# Designing a minibinder against an Aphidinae DUF4806 domain-containing protein

Target sequence: MDNRSNSAFPQPKLPASLVDLLPINSNKTLYAVESLLQVEGCIKNKEELVKDFLLLKIGNRHNSLNSAVTAIFDLCFERSYASIFSYHGKTKKSFKALGIFQVMQDTLSGRVNSPQDTDTITKVIINILKHAKK

Starting minibinder: QSLLLNFSSEEARERREKILEKLFKAALKEADKMVEAEEKNKKKKGEEKSKFGFFDQKEWEKFKAKIKKVLAKL

Predicted structure:
């Protein structure tokens, strides 16, 4: 049974794909995902593995931007681990600086029609991070 | 036209799989190094240093530059 609490690999084994590292639940998986995203643009036939996965998983089920943002966040992060972030990174690790946050925004771009929608994404993320306690 | 697309698509898939394998291996190696550095830093410098840890904006940019450098050699 594949579960959302996919932990770190028991030995240094290669995952089958980048999406097998999701949801991010440890510093190791965070750094691995962020490393792979940094070089994704170096591949001639650019692969958008995480974006395509997120698009497939959310489909057309979410009638509101808030719901879509929340669903995408939960596909990418375990809430208990996400408590290490704050959006701007003033007192905690910066969520805004993450490459996977850029991928979330890219995934949501078809639902963004105005600057207010962009603000909504930010506000939902800030709220999730504020309440990302055990 | 379609012949070119078919060759490129299959060869690109195989190259993609090999590149992804190398990238995953390199990424996991760098991730281990970063985890070890964070833990070593906490043990030697105490709790104040670990408040921002890896994700101080300057440290994050250094990490990204290092990863790009490592992976450019693949």
């Amino acid at each position: 049974m594949d579960n959302r609490s996919n932990s770190a690999f028991p030995q240094p084994k290669l995952p089958a794909s980048l999406v097998d590292l999701l949801p991010i639940n440890s510093n190791k998986t965070l750094y691995a995902v962020e490393s792979l995203l940094q070089v994704e643009g170096c591949i001639k036939n650019k692969e958008e593995l995480v974006k395509d996965f997120l698009l497939l998983k959310i489909g057309n089920r979410h009638n509101s931007l808030n719901s879509a943002v929340t669903a995408i966040f939960d596909l990418c992060f375990e809430r208990s681990y996400a408590s290490i972030f704050s959006y701007h990174g003033k007192t905690k690790k910066s969520f805004k600086a993450l490459g996977i946050f850029q991928v979330m925004q890219d995934t949501l771009s078809g639902r963004v029609n105005s600057p207010q929608d962009t603000d909504t994404i930010t506000k939902v993320i800030i709220n999730i991070l504020k309440h990302a306690k055990k | 036209q379609s012949l070119l697309l078919n060759f490129s698509s299959e060869e690109a898939r195989e190259r993609r799989e090999k590149i992804l394998e190398k990238l995953f291996k390199a990424a996991l190696k760098e991730a281990d190094k970063m985890v070890e550095a964070e833990e070593k830093n906490k043990k030697k410098k105490g709790e104040e240093k670990s408040k921002f840890g890896f994700f101080d904006q300057k440290e994050w940019e250094k990490f990204k530059a290092k990863i790009k450098k490592v992976l450019a050699k693949l």

Every structure and binding outcome here comes from prediction, and none was measured.

## The loop and the first helix

The first step, F52S/F54P/F55Y, was predicted to hurt binding. These three phenylalanines in the binder's loop had rested against the target's T91, Y31 and L98, respectively. The variant could not be placed reliably on the target, and no single change could be blamed.

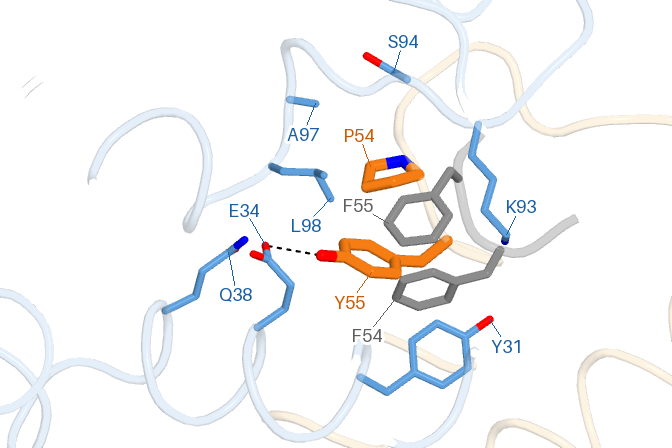
F55Y and F54P near the target's Y31, K93 and L98, with old side chains in gray, new ones in orange and target residues in blue. These views use one predicted model apiece and draw its polar contacts as dashes; the text counts only contacts that most of the models share.

Computationally, the binder carrying A27Y bound far less favorably than the best design so far, still the starting one. A27, in the binder's first helix, had sat against the target's L36. With tyrosine there, no dependable binding position emerged, probably because the ring needed more room than alanine's methyl group.

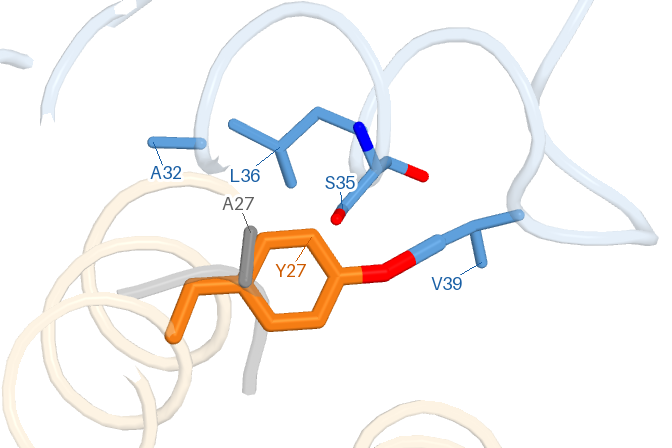
A27Y beside the target's A32, S35, L36 and V39.

Carrying K25F/L28W/F55W, the binder formed a weaker predicted interaction. Its K25 had leaned on the target's L14, its L28 had grazed L14, P15 and A32, and its F55 had met L98. Adding bulk at all three may have crowded the interface, but the modelled complex was too uncertain to tell.

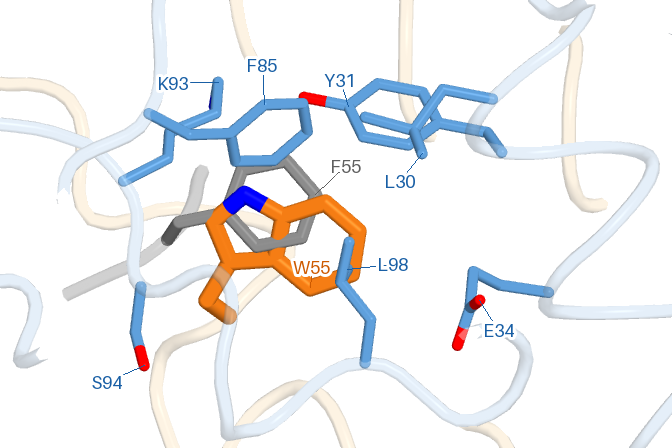
F55W near the target's Y31, K93 and L98.

The F24Y/E38I/K64R variant was expected to bind much less avidly. The binder's F24 had nestled against target residues P15, S17, L18 and L36, its E38 had hydrogen-bonded to N27 and Y31 and formed a salt bridge with K93, and its K64 had touched Q38. No reliable arrangement emerged. Isoleucine cannot replace glutamate's polar bonds, though the other changes may also have contributed.

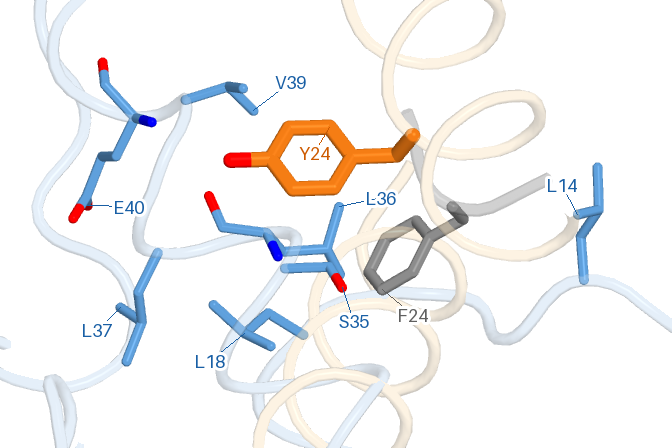
F24Y near the target's L14, L18 and L36, with the variant overlaid on the earlier design's pose.

## Where both helices meet the target

K64M made the binder stickier toward the target in the prediction, and it was kept. In the binder's second helix, lysine had rested only on the target's Q38, while methionine reached S35 and V39 too. A flexible, uncharged chain plausibly suited that partly hydrophobic surface better. The binder also shifted, gaining contacts from its E17, F24 and W60 while losing ones from L23 and F54.

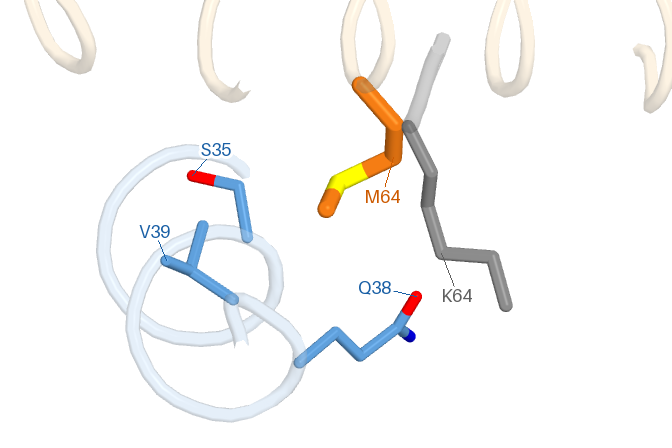
K64M beside the target's S35, Q38 and V39, with the old binder overlaid on the new pose.

Swapping in F24W left a weaker predicted binder than the best design so far. Tryptophan touched the target's S17 and L21, just as phenylalanine now did, but the binder's M64 and I67 lost their hold on the target's V39. The larger ring may have nudged the second helix away without gaining anything.

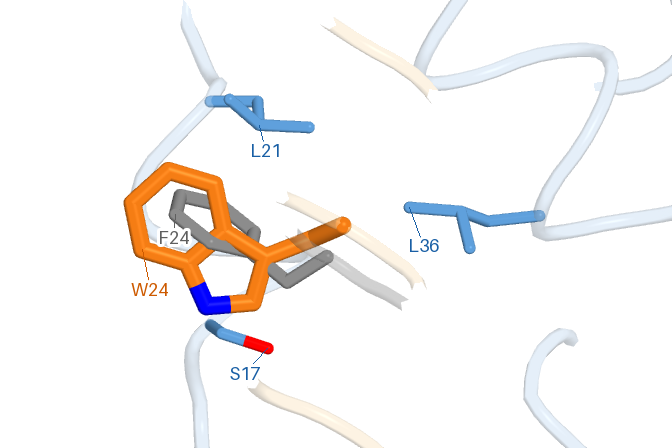
F24W beside the target's S17, L21 and L36.

Next came E17M/W60N/M64F, which hurt computed binding badly and left the binder's placement uncertain. Its W60 had spanned the target's Y31, E34, S35 and Q38, also hydrogen-bonding to Q38. Asparagine is too small to cover that surface, making it a reasonable suspect. However, the same step altered the binder's E17, which had touched the target's P15, and the newly installed M64.

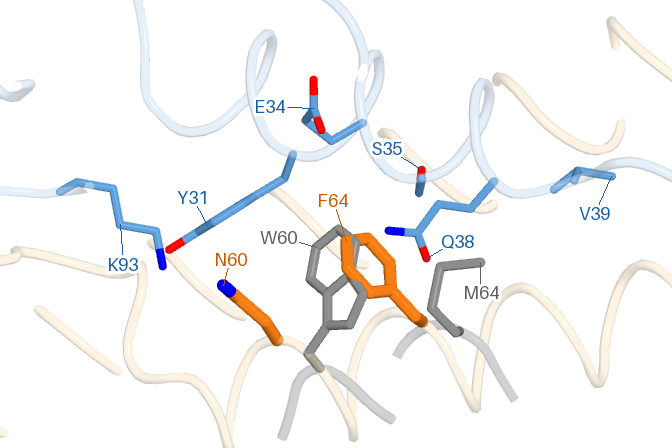
M64F and W60N near the target's Y31, E34, S35, Q38 and V39.

In the model, the binder carrying F52Y bound comparably to the best design so far, and the change was not kept. The binder's F52 had only brushed the target's K93, and tyrosine found no steady partner. Elsewhere, contacts gained by the binder's L23 and F54 were accompanied by losses at E17 and F55.

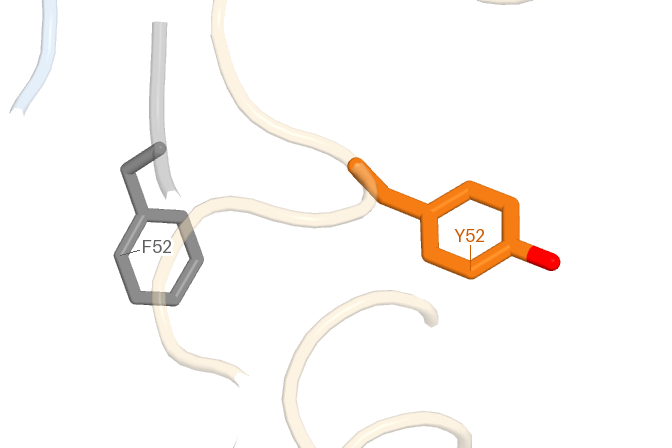
F52Y, with the old binder overlaid on the new pose and no target residue close enough to draw.

With A27R, the predicted interaction was far weaker, and no credible complex formed. The binder's alanine had been tucked against the target's A32 and L36. Long, charged arginine and aromatic tyrosine had now both failed here, which pointed to size as the shared problem.

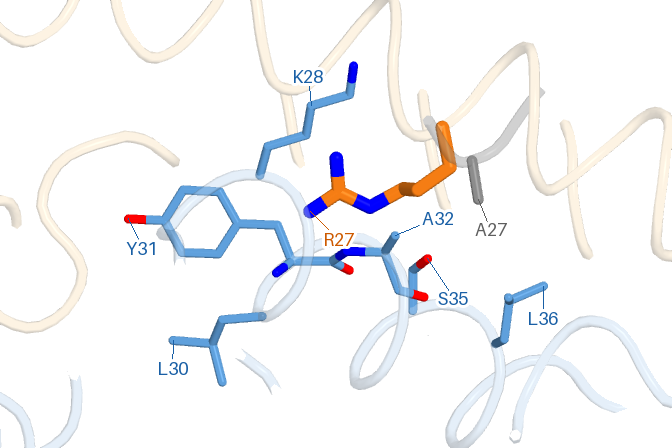
A27R near the target's A32 and L36, with the variant overlaid on the earlier design's pose.

The L71V variant was predicted to bind more avidly, and it became the best design so far. Near the end of the binder's second helix, valine kept leucine's contact with the target's V39. The shorter side chain may have let the binder settle differently: it shifted, with its L23 meeting the target's L36 and its F24 and L28 meeting P15. Its E17, F24 and A27 gave up contacts with P15, L21 and A32, respectively.

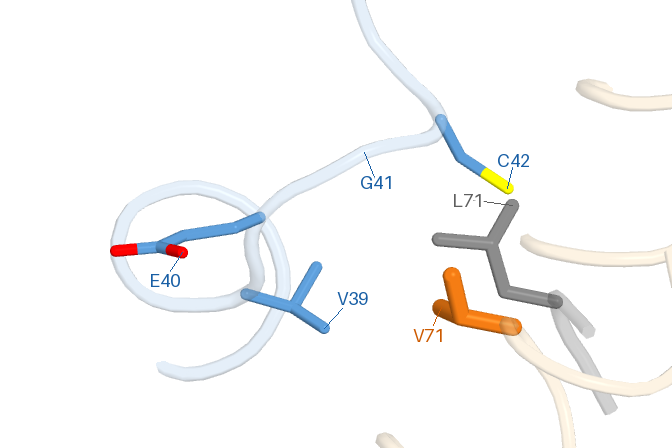
L71V beside the target's V39, E40, G41 and C42.

## The loop and the interface's rim

S50Y rendered the modelled binder no more or less sticky and was set aside. Serine in the binder's loop had made no lasting target contact, and tyrosine merely skimmed the target's G89 and K92, apparently too lightly to matter.

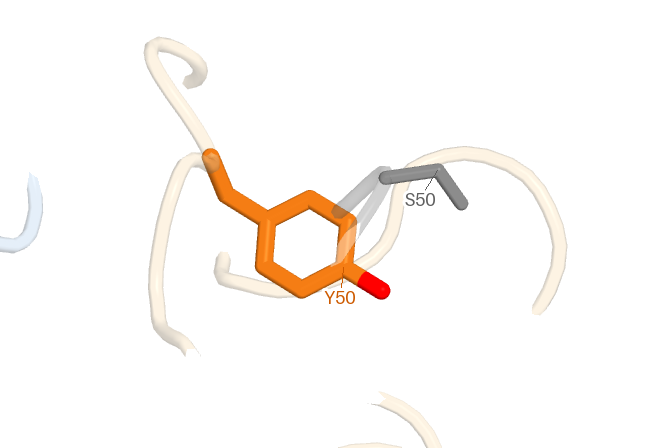
S50Y, with the old binder overlaid on the new pose and no target residue near enough to show.

Swapping in K42A left an equally good predicted binder, so lysine stayed. Neither side chain at this position in the first helix engaged the target steadily. The binder's F52 gained a backbone hydrogen bond with the target's S94, while its F54 lost touch with Y31.

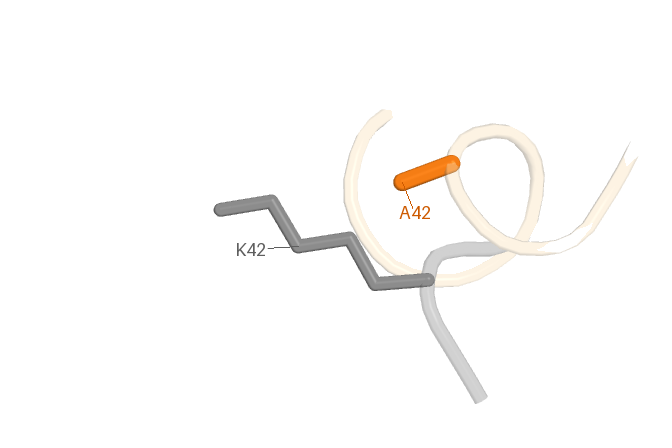
K42A, with no target residue close enough to draw.

The step E21R/L28E/E38Q sharply hurt predicted binding, leaving no trustworthy placement. The binder's E21 had hardly reached the target's L14, but its L28 had lain against P15, L21 and K28, and its E38 still bonded to N27, Y31 and K93. Putting a charge on a largely hydrophobic patch and removing the charge from a salt bridge could each have been costly.

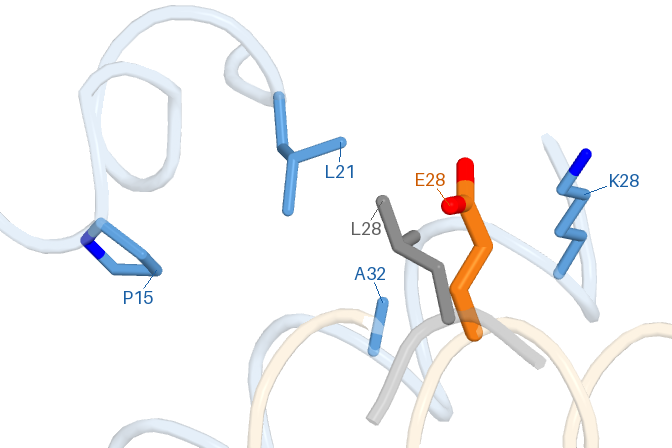
L28E beside the target's P15, L21, K28 and A32.

Computationally, the binder carrying F55W bound about as well as the best design so far, and it was not retained. Both rings at this loop position only grazed the target's K93, so the extra surface seemed to go unused.

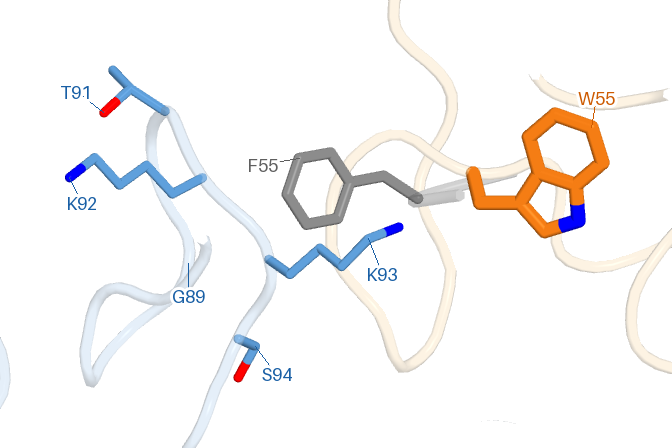
F55W near the target's G89, T91, K92, K93 and S94.

Carrying S50Y/F54P/F55Y, the binder formed a stronger predicted interaction, and all three changes were kept. Its F54 had rested on the target's Y31, whereas P54 lay against A97 and L98 and made a backbone hydrogen bond to K93. The binder's Y55 took over Y31, its Y50 brushed G89, K92 and K93, and its W60 gained contact with Q38.

Proline restricts the backbone and may have steadied this arrangement, though neither F54P nor F55Y was tried alone. The pair had fared worse alongside F52S in the starting design, so their surroundings appeared to matter.

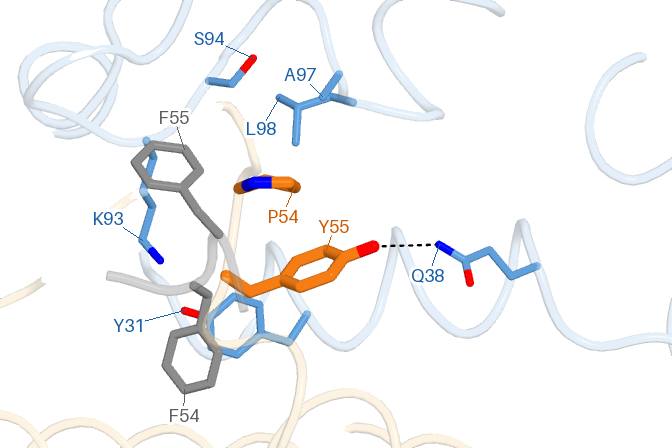
F54P and F55Y near the target's Y31, K93, A97 and L98, with the old binder overlaid on the new pose.

The L5F/R16Y/E48P variant was predicted to bind more avidly than the best design so far, and it was kept. None of the replaced binder residues had a steady target contact at this point. Y16, in the first helix, lay against the target's K44 and hydrogen-bonded to its backbone, a job suited to a ring with a hydroxyl group. The binder's P48 just touched the target's T91, while F5 made no lasting contact. The binder's F52 also gained packing against the target's H88 and a backbone hydrogen bond with G89. The credit could not be divided among the changes.

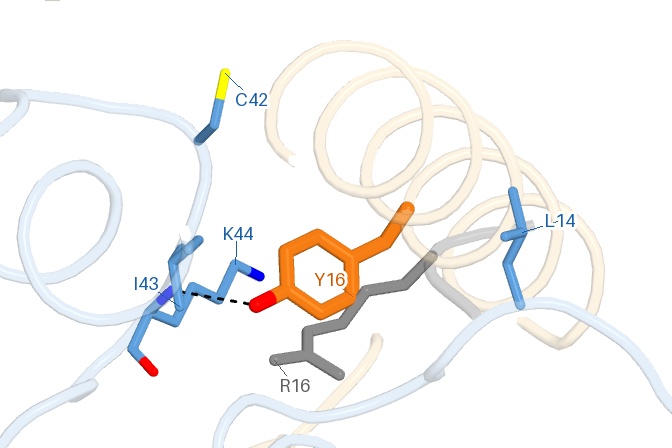
R16Y beside the target's L14, C42, I43 and K44.

## The whole interface

The best design overall carried L5F/R16Y/E48P/S50Y/F54P/F55Y/K64M/L71V. It had a confidently modelled interface and was predicted to bind far better than the start.

Final sequence: QSLLFNFSSEEARERYEKILEKLFKAALKEADKMVEAEEKNKKKKGEPKYKFGPYDQKEWEKFMAKIKKVVAKL

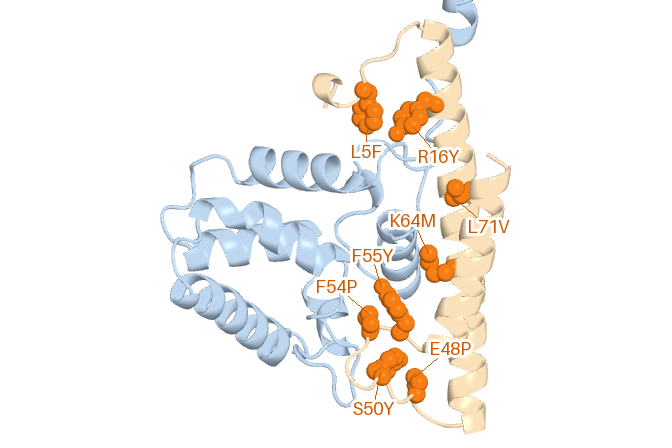
The final complex, with the target in pale blue, the binder in pale orange and side chains that differ from the start as orange spheres.

The predictions favored a closely fitting, mostly hydrophobic first helix. That meant phenylalanine at binder position 24 against the target's P15, L36 and I43, alanine at 27 against L36, and leucine at 28 against P15 and A32. Polar bonds flanked this core, from the binder's Y16 to the backbone of the target's K44, from D32 to K28, and from E38 to Y31 and K93.

In the second helix, they favored methionine at 64 and compact valine at 71, both on the target's V39, with the binder's W60 spread over Y31, E34, S35 and Q38. In the preferred loop, the binder's F52, G53 and P54 made backbone hydrogen bonds with the target's G89, S94 and K93, while its Y55 lay on Y31 and bonded to E34 and Q38.

The clearest things to avoid were bulky residues at binder position 27 and tryptophan at 24. Replacing the binder's L28, E38 or W60 also looked risky, although those changes were only tried in combinations. Larger rings that barely reached the target brought no predicted gain on their own.